# Tuning a minibinder against thiamine thiazole synthase

The starting design is a 65-residue minibinder that lays two helices against thiamine thiazole synthase from Thermotoga maritima.

Target sequence: MSMRDVLISRLIVERYFEKLRNSLELDVAIVGAGPSGLTAAYELAKNGFRVAVFEERNTPGGGIWGGGMMFNEIVLEKELENFLKEVEIEYEVKEDHIVVDSVHFASGLLYRATKAGAIVFNNVSVEDVAVQNGRVCGVVVNWGPTVRLGLHVDPITVKASFVVDGTGHPANVVSLLAKRGLVEMKTEFPMDADEAEKFVVDNTGEIFPGLLVSGMAVCAVHGGPRMGPIFGGMILSGQKVARIVSERLR

Starting binder sequence: SDEEYDALLDEIISLLHQIESAMSQLDQSDDEDEREELKDQLESLYNQRNSVMWQIIDYRSQHDN

Binder helix 1 runs along the target helix bearing R10, V13 and E14. Binder helix 2 follows the target loop from L151 to D154, passes target W143 and F17, and ends near target R21. All structures here are computed, and each reported effect reflects a model's assessment of the interface rather than a measurement.

Each round mutates the baseline, meaning the best design so far. Mutations carry forward only when they yield a new baseline.

## Round 1: S21E and S61D

Binder S21, on helix 1, makes no lasting contact, while S61, on helix 2, grazes target R21. What happens when both become acidic?

Prediction: Modelled affinity is about the same, and the baseline stays. D61 forms a salt bridge with target R21, but binder I57 loses target L20, so gains and losses may cancel. E21 remains unengaged.

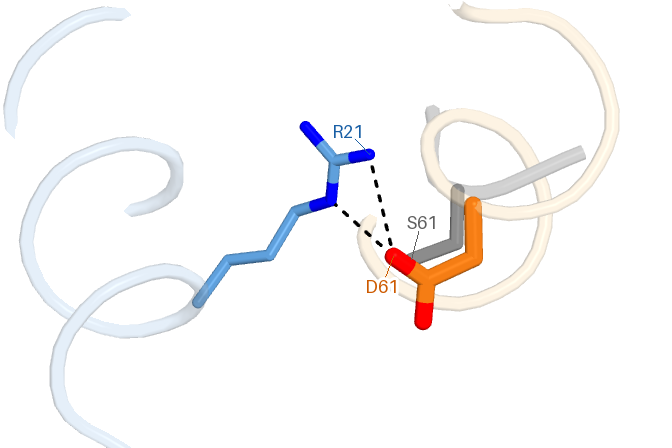
S61D beside target R21, with the old side chain in gray, the new one in orange and the target in blue. Each close-up shows one of several predicted models, with close polar atoms joined by dashes; some don't hold up in repeat predictions, and the text doesn't count them.

## Round 2: D6Q and L9W

On binder helix 1, D6 forms a salt bridge with target R10, and L9 rests against target R10 and E14. How do a neutral amide and a bulky ring fare here?

Prediction: Predicted binding is much weaker. W9 adds target V13, but the position 6 salt bridge disappears, as does the hydrogen bond from binder Y5 to target E14. Lost charge pairing, crowding by tryptophan or both could be responsible.

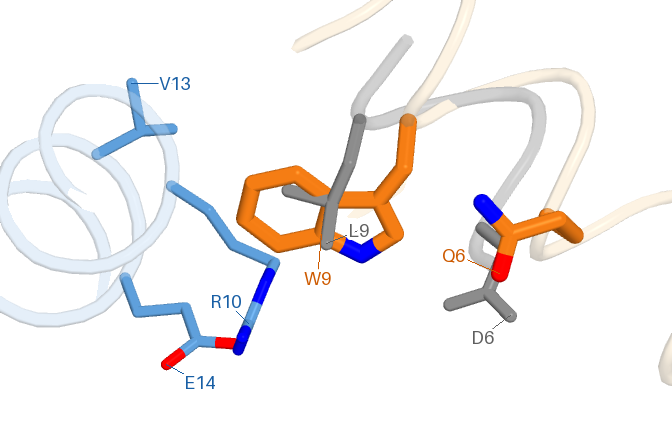
L9W and D6Q with target R10, V13 and E14.

## Round 3: D6A and N47R

Binder D6 pairs with target R10. On helix 2, N47 hydrogen-bonds to the backbone of target H152 and D154 and touches V153. What follows from alanine and arginine in their places?

Prediction: Predicted affinity decreases sharply. The binder can no longer be placed reliably, so there are no new contacts to interpret. Arginine may be too long to fit against the loop, though the missing aspartate could also matter.

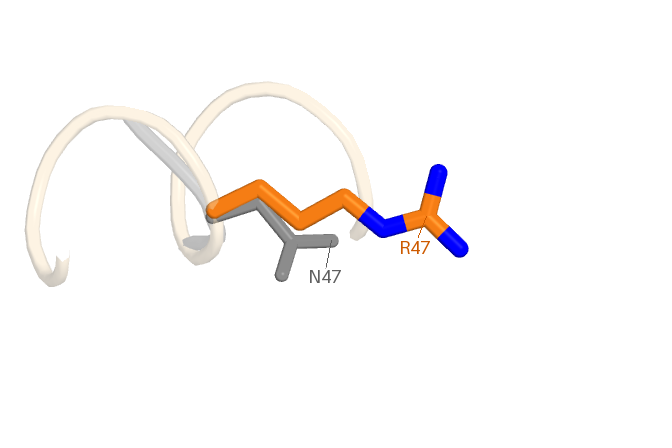
N47R, with the old binder laid onto the new pose and no target residue near enough to draw.

## Round 4: L26F, K39E and S61W

Binder L26 and K39 lie against target L149 and L151 respectively, while S61 sits at the other end, near target R21. What do two aromatic rings and a charge reversal bring?

Prediction: The combination is predicted to weaken binding. F26 keeps target L149 and W61 leans on target R21, but E39 only skims the two leucines. Lysine's longer hydrocarbon stem may cover this nonpolar patch better than glutamate does.

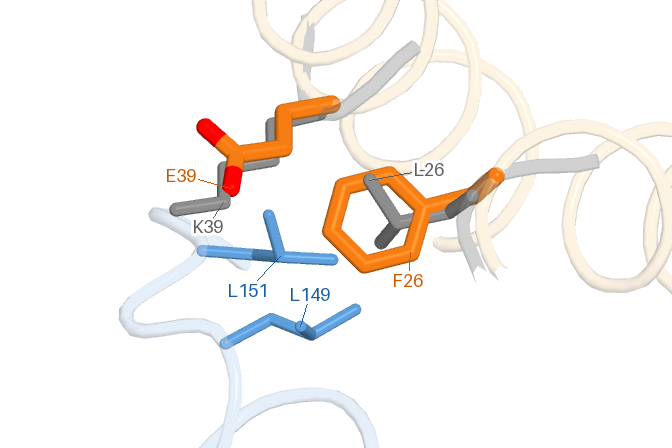
K39E and L26F with target L149 and L151.

## Round 5: Y5A and I56M

Binder Y5 both touches and hydrogen-bonds to target E14, and I56, on helix 2, meets target F17. Does it matter if the first shrinks and the second becomes more flexible?

Prediction: Predicted affinity decreases. M56 still meets target F17, whereas A5 falls out of contact. Removing the tyrosine is the likelier cause, although binder I57 also loses target L20.

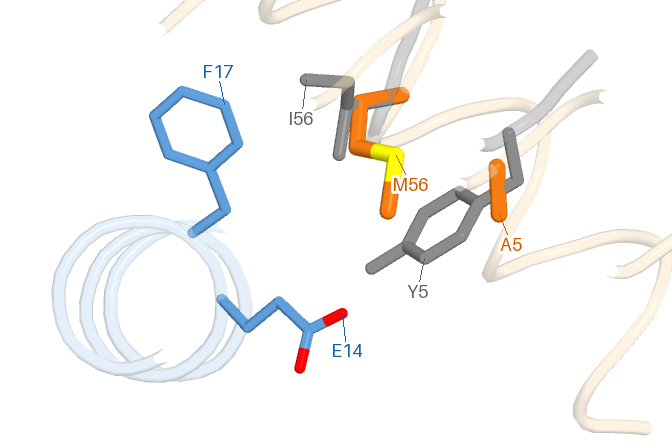
I56M and Y5A with target E14 and F17.

## Round 6: D6L and S61D

Binder D6 is paired with target R10, and S61 is just within reach of target R21. What if the aspartate moves from one arginine to the other, leaving leucine behind?

Prediction: Computed binding is weaker. D61 bridges to target R21, but L6 hardly reaches target R10, and binder L9 loses that arginine too. Since S61D was tolerated in round 1, suspicion falls on replacing D6.

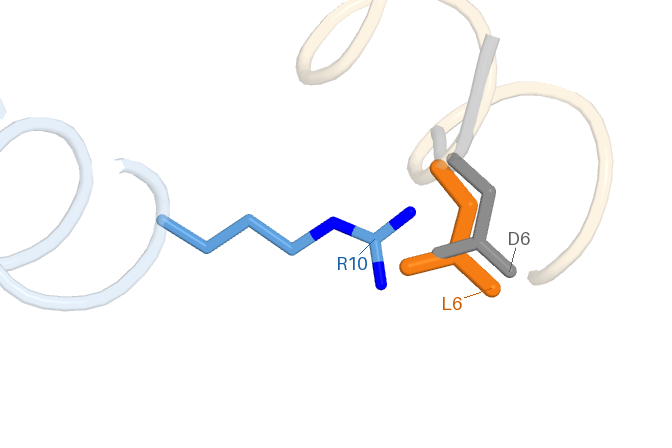
D6L beside target R10.

## Round 7: I12L, S61D and D64E

Binder I12 sits against target V13 and F17. Target R21 is brushed by binder S61 and salt-bridged by D64, in the binder's tail. How do two conservative swaps combine with aspartate at 61?

Prediction: Together they are predicted to weaken binding. L12 keeps the same partners, and D61 takes over the salt bridge that E64 gives up. Binder I57 again loses target L20, but the contacts offer no clear explanation.

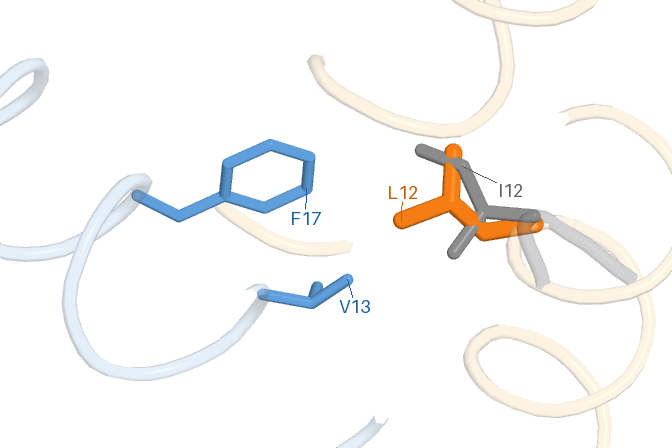
I12L with target V13 and F17.

## Round 8: R49F and W54L

On binder helix 2, R49 lies against target W143, and W54 covers target L24 and I156. What comes of adding a ring at one site and removing one at the other?

Prediction: Predicted affinity increases, and both mutations enter the baseline. F49 touches target F17 as well as W143, and binder Y46 and N50 now engage W143 too, the latter by a hydrogen bond. L54 has no stable partner. The aromatic cluster plausibly outweighs the lost tryptophan contacts.

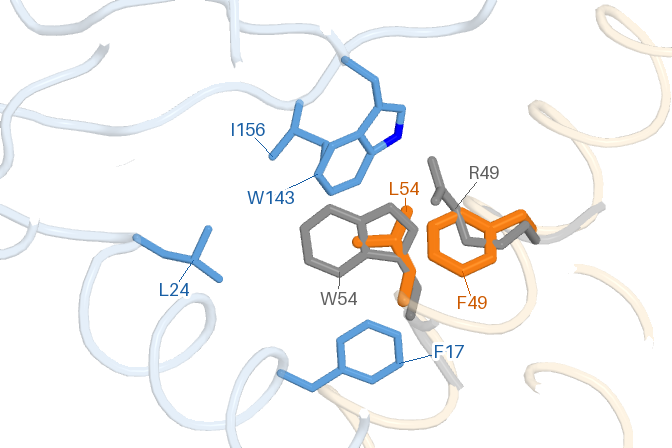
R49F and W54L with target F17, L24, W143 and I156.

## Round 9: L42Y and E43G

Earlier on binder helix 2, L42 lightly touches target L149 and L151, and E43 rests on target H152. How does this stretch respond to tyrosine next to glycine?

Prediction: Predicted binding is far weaker. Y42 settles against target L151, but G43 makes only faint contact with the loop, and binder M23 shifts from target L149 to P145. Glycine may loosen the helix, or tyrosine may displace its neighbors.

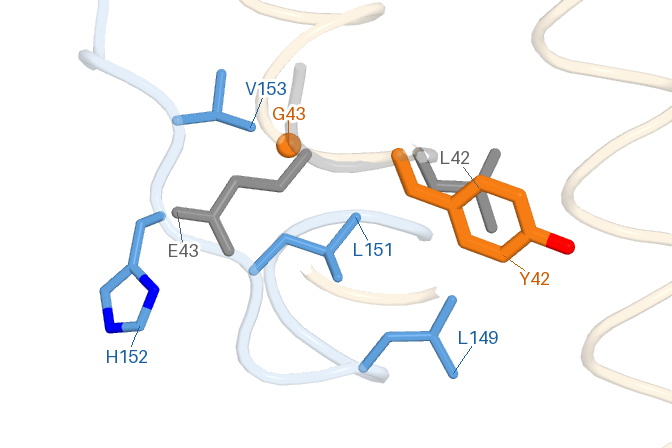
E43G and L42Y with target L149, L151, H152 and V153.

## Round 10: I13V and E37A

Binder I13, on helix 1, contacts target S9 and R10, while E37, on helix 2, has no regular partner. What does trimming both do?

Prediction: Expected affinity is essentially unchanged, so neither mutation is kept. V13 holds the same target residues and A37 stays out of contact, suggesting that the removed atoms contribute little.

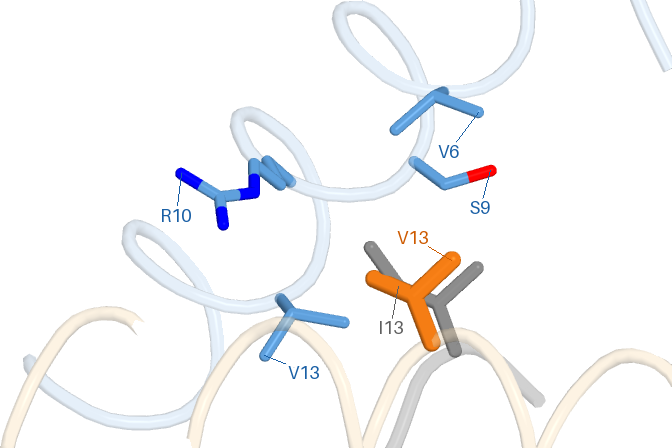
I13V with target V6, S9, R10 and V13.

## Round 11: K39V and Y46Q

Binder K39 touches target L151, and Y46 nestles among target W143, T146, L151 and V153. Can valine and glutamine do these jobs?

Prediction: Predicted affinity decreases greatly. Q46 hydrogen-bonds to target T146 and keeps V153 but loses W143 and L151, and V39 scarcely reaches L151 either. A new hydrogen bond seems a poor exchange for broad coverage of a largely nonpolar surface.

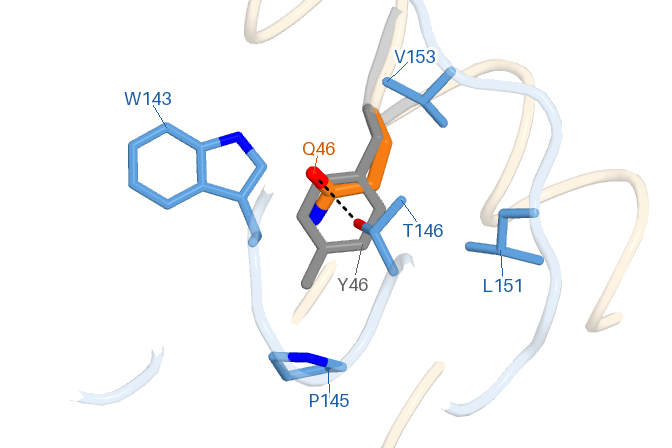
Y46Q with target W143, P145, T146, L151 and V153.

## Round 12: I12V, I57F and R60K

Binder I12 contacts target V13 and F17, and I57 contacts target L20 and R21. Binder R60 pairs with target E18 but lies against the likewise positive R21. What results from enlarging 57 while the other two shrink?

Prediction: Modelled binding is stronger, making this the baseline. F57 spans target F17, L20, R21 and L24, and V12 keeps F17. K60 still touches target R21, with neither the close like charges nor the E18 salt bridge. Fuller packing and less repulsion may both help.

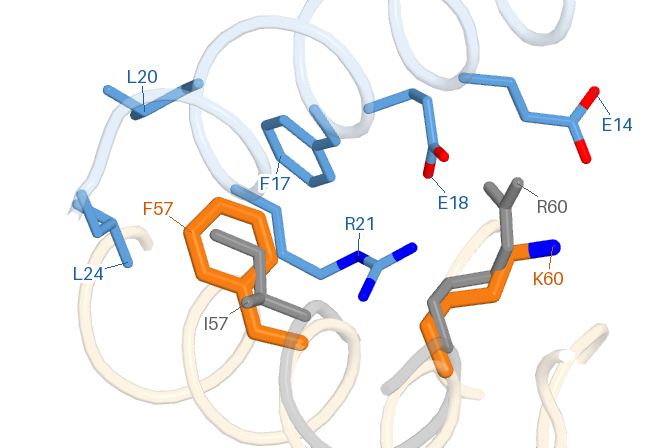
I57F and R60K with target E14, F17, E18, L20, R21 and L24.

## Round 13: N47Q and S51A

Binder N47 hydrogen-bonds to the target backbone at H152 and D154, while nearby S51 makes no persistent contact. How does a longer amide fare, together with alanine at 51?

Prediction: Predicted affinity holds about level, and the baseline stands. Q47 keeps target V153 and the bond to D154, though bonds to the H152 backbone are lost. A51 remains unengaged. The loop appears to accept either amide.

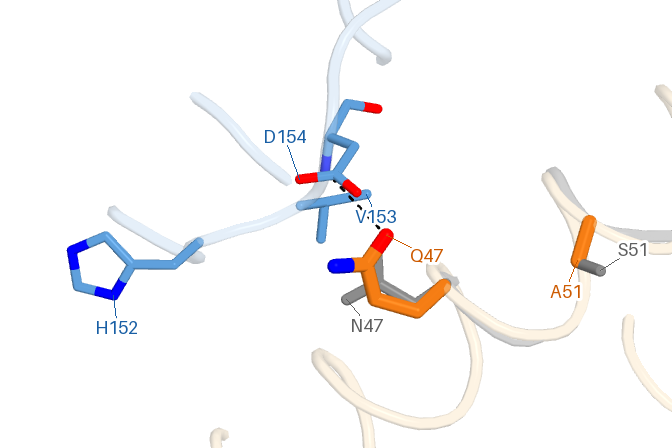
N47Q and S51A with target H152, V153 and D154.

## Round 14: L9H, L42V and F49Y

Binder L9 lies across target R10, V13 and E14, L42 grazes target L149 and L151, and F49 joins target F17 and W143. What happens with more polar residues at 9 and 49 and a smaller one at 42?

Prediction: The set is predicted to weaken binding greatly. H9 and Y49 keep their partners, and V42 meets target L151. However, binder Y5 and D10 lose their polar links to target E14 and R10, and binder Y46 loses L151. Histidine may disturb helix 1's fit, but its effect is not isolated.

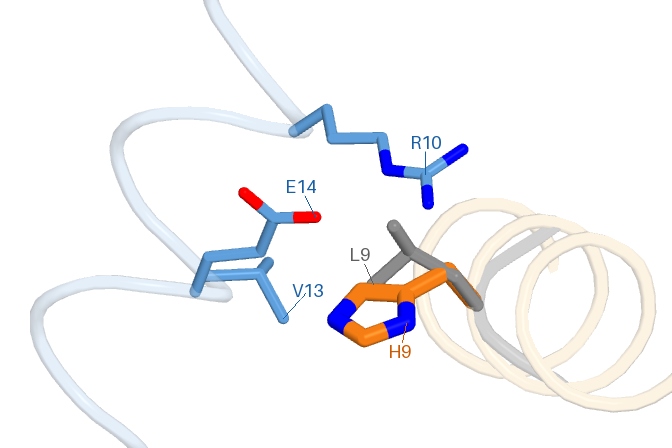
L9H with target R10, V13 and E14.

## Round 15: H17N and S61D

Binder H17, on helix 1, rests on target M1, and S61 still only brushes target R21. What do asparagine and aspartate do in this setting?

Prediction: Predicted affinity increases slightly, and both mutations join the baseline. N17 largely withdraws from target M1, while D61 forms a salt bridge with target R21. That bridge may supply the gain, but earlier sets containing S61D brought none, so H17N or the changed surroundings may matter.

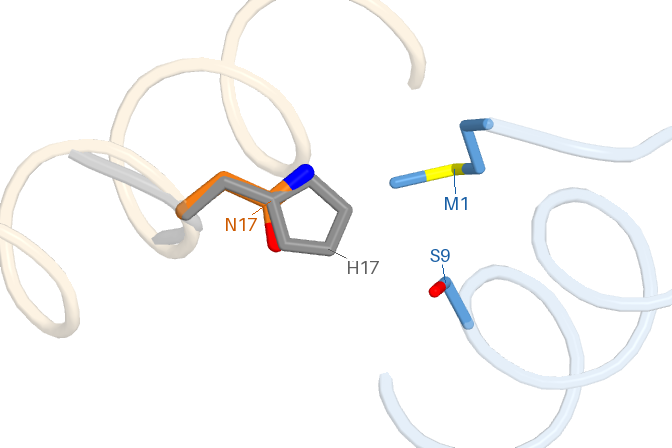
H17N with target M1 and S9.

## Round 16: F49V and D64W

Binder F49 touches target F17 and W143. In the tail, D64 pairs with target R21 while sitting near the negative target E18. What is the effect of valine at 49 and tryptophan at 64?

Prediction: Computed binding is slightly weaker. Neither new side chain holds on to the target. The cost is small for the contacts lost, perhaps because repulsion from target E18 is relieved and binder K60 now pairs with it.

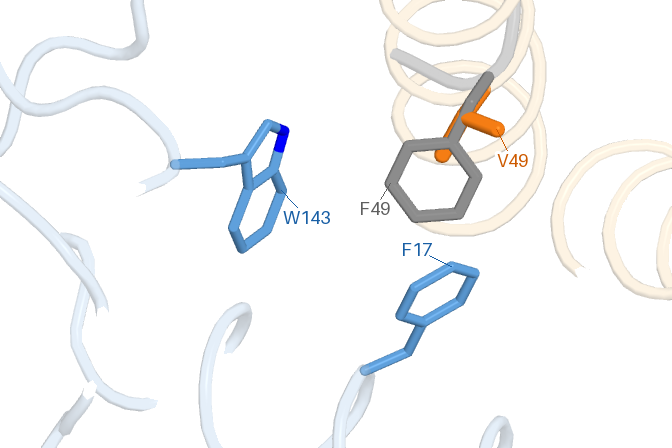
F49V with target F17 and W143.

## Round 17: L16W and F57D

Binder L16 makes glancing contact with target V13, and F57 covers target F17, L20, R21 and L24. How do a large ring at 16 and an acid beside that arginine perform?

Prediction: There is a large decrease in predicted affinity. D57 bridges to target R21 but abandons the hydrophobic residues, and binder D64 loses its own bridge. W16 finds no lasting partner. Placing a charge on the nonpolar patch is the likely main cost.

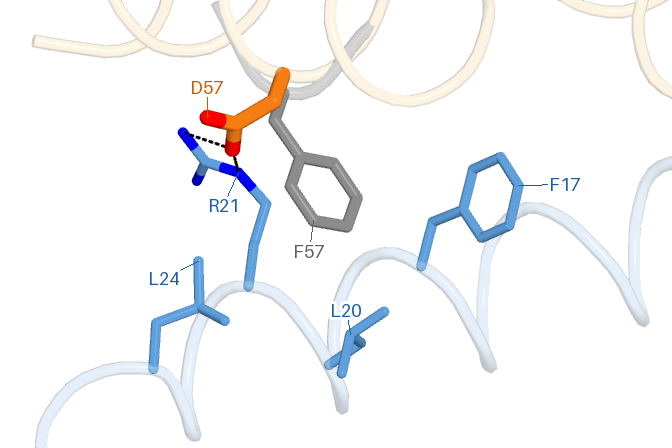
F57D with target F17, L20, R21 and L24.

## Round 18: Y5N, L42M and F49I

Binder Y5 hydrogen-bonds to target E14, L42 skims target L149 and L151, and F49 lies against target F17 and W143. What if both rings go and methionine takes position 42?

Prediction: Predicted binding is weaker. M42 gains target L149 as binder M23 loses it, N5 hardly reaches target E14, and I49 is out of contact. As in round 16, a branched aliphatic residue at 49 seems unable to reach the target's rings, though losing Y5 may add to the cost.

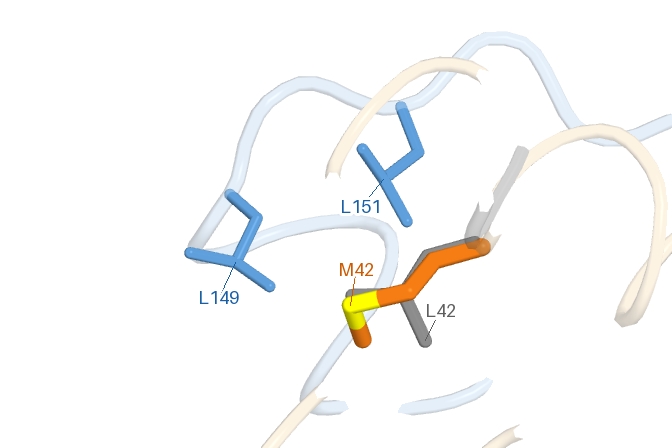
L42M with target L149 and L151.

## What this target wants from a binder

The best design is the baseline from round 15, carrying I12V, H17N, R49F, W54L, I57F, R60K and S61D. Its interface is modelled with confidence, and its predicted binding is far stronger than the starting design's.

Final binder sequence: SDEEYDALLDEVISLLNQIESAMSQLDQSDDEDEREELKDQLESLYNQFNSVMLQIFDYKDQHDN

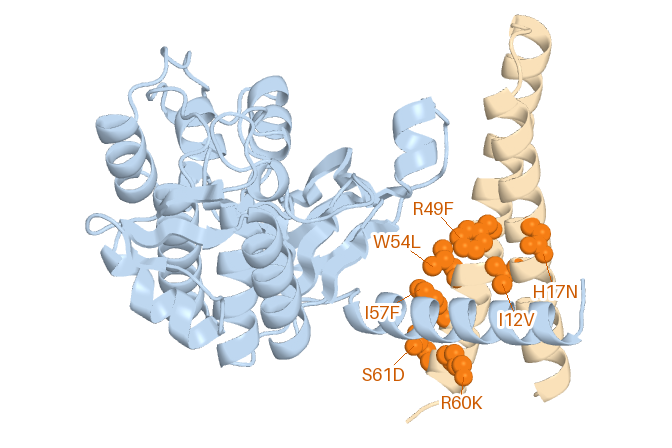
The final complex, with the target in pale blue, the binder in pale orange and side chains that differ from the start as orange spheres.

The predictions favor an aromatic face on binder helix 2: Y46 against target W143, T146, L151 and V153, F49 linking target W143 to F17, and F57 over target F17, L20 and L24. Binder V12, M53 and I56 complete the nonpolar cover of F17, while M23, L26 and the stem of K39 cover target L149 and L151.

Around that core, they favor binder amides at 47 and 50 and glutamate at 43, which bond to the target loop's backbone. On helix 1, they favor keeping Y5 for target E14, leucine at 9, and acids at 6 and 10 near target R10. An acid at binder 61, facing target R21, offers at most a small predicted benefit.

Because mutations came in groups, individual blame is an inference. With that caution, the predictions disfavor removing the binder's rings at 5, 46, 49 or 57, replacing D6, or introducing a ring at 9, glycine at 43 or arginine at 47. They particularly disfavor trading broad hydrophobic packing for a hydrogen bond or salt bridge.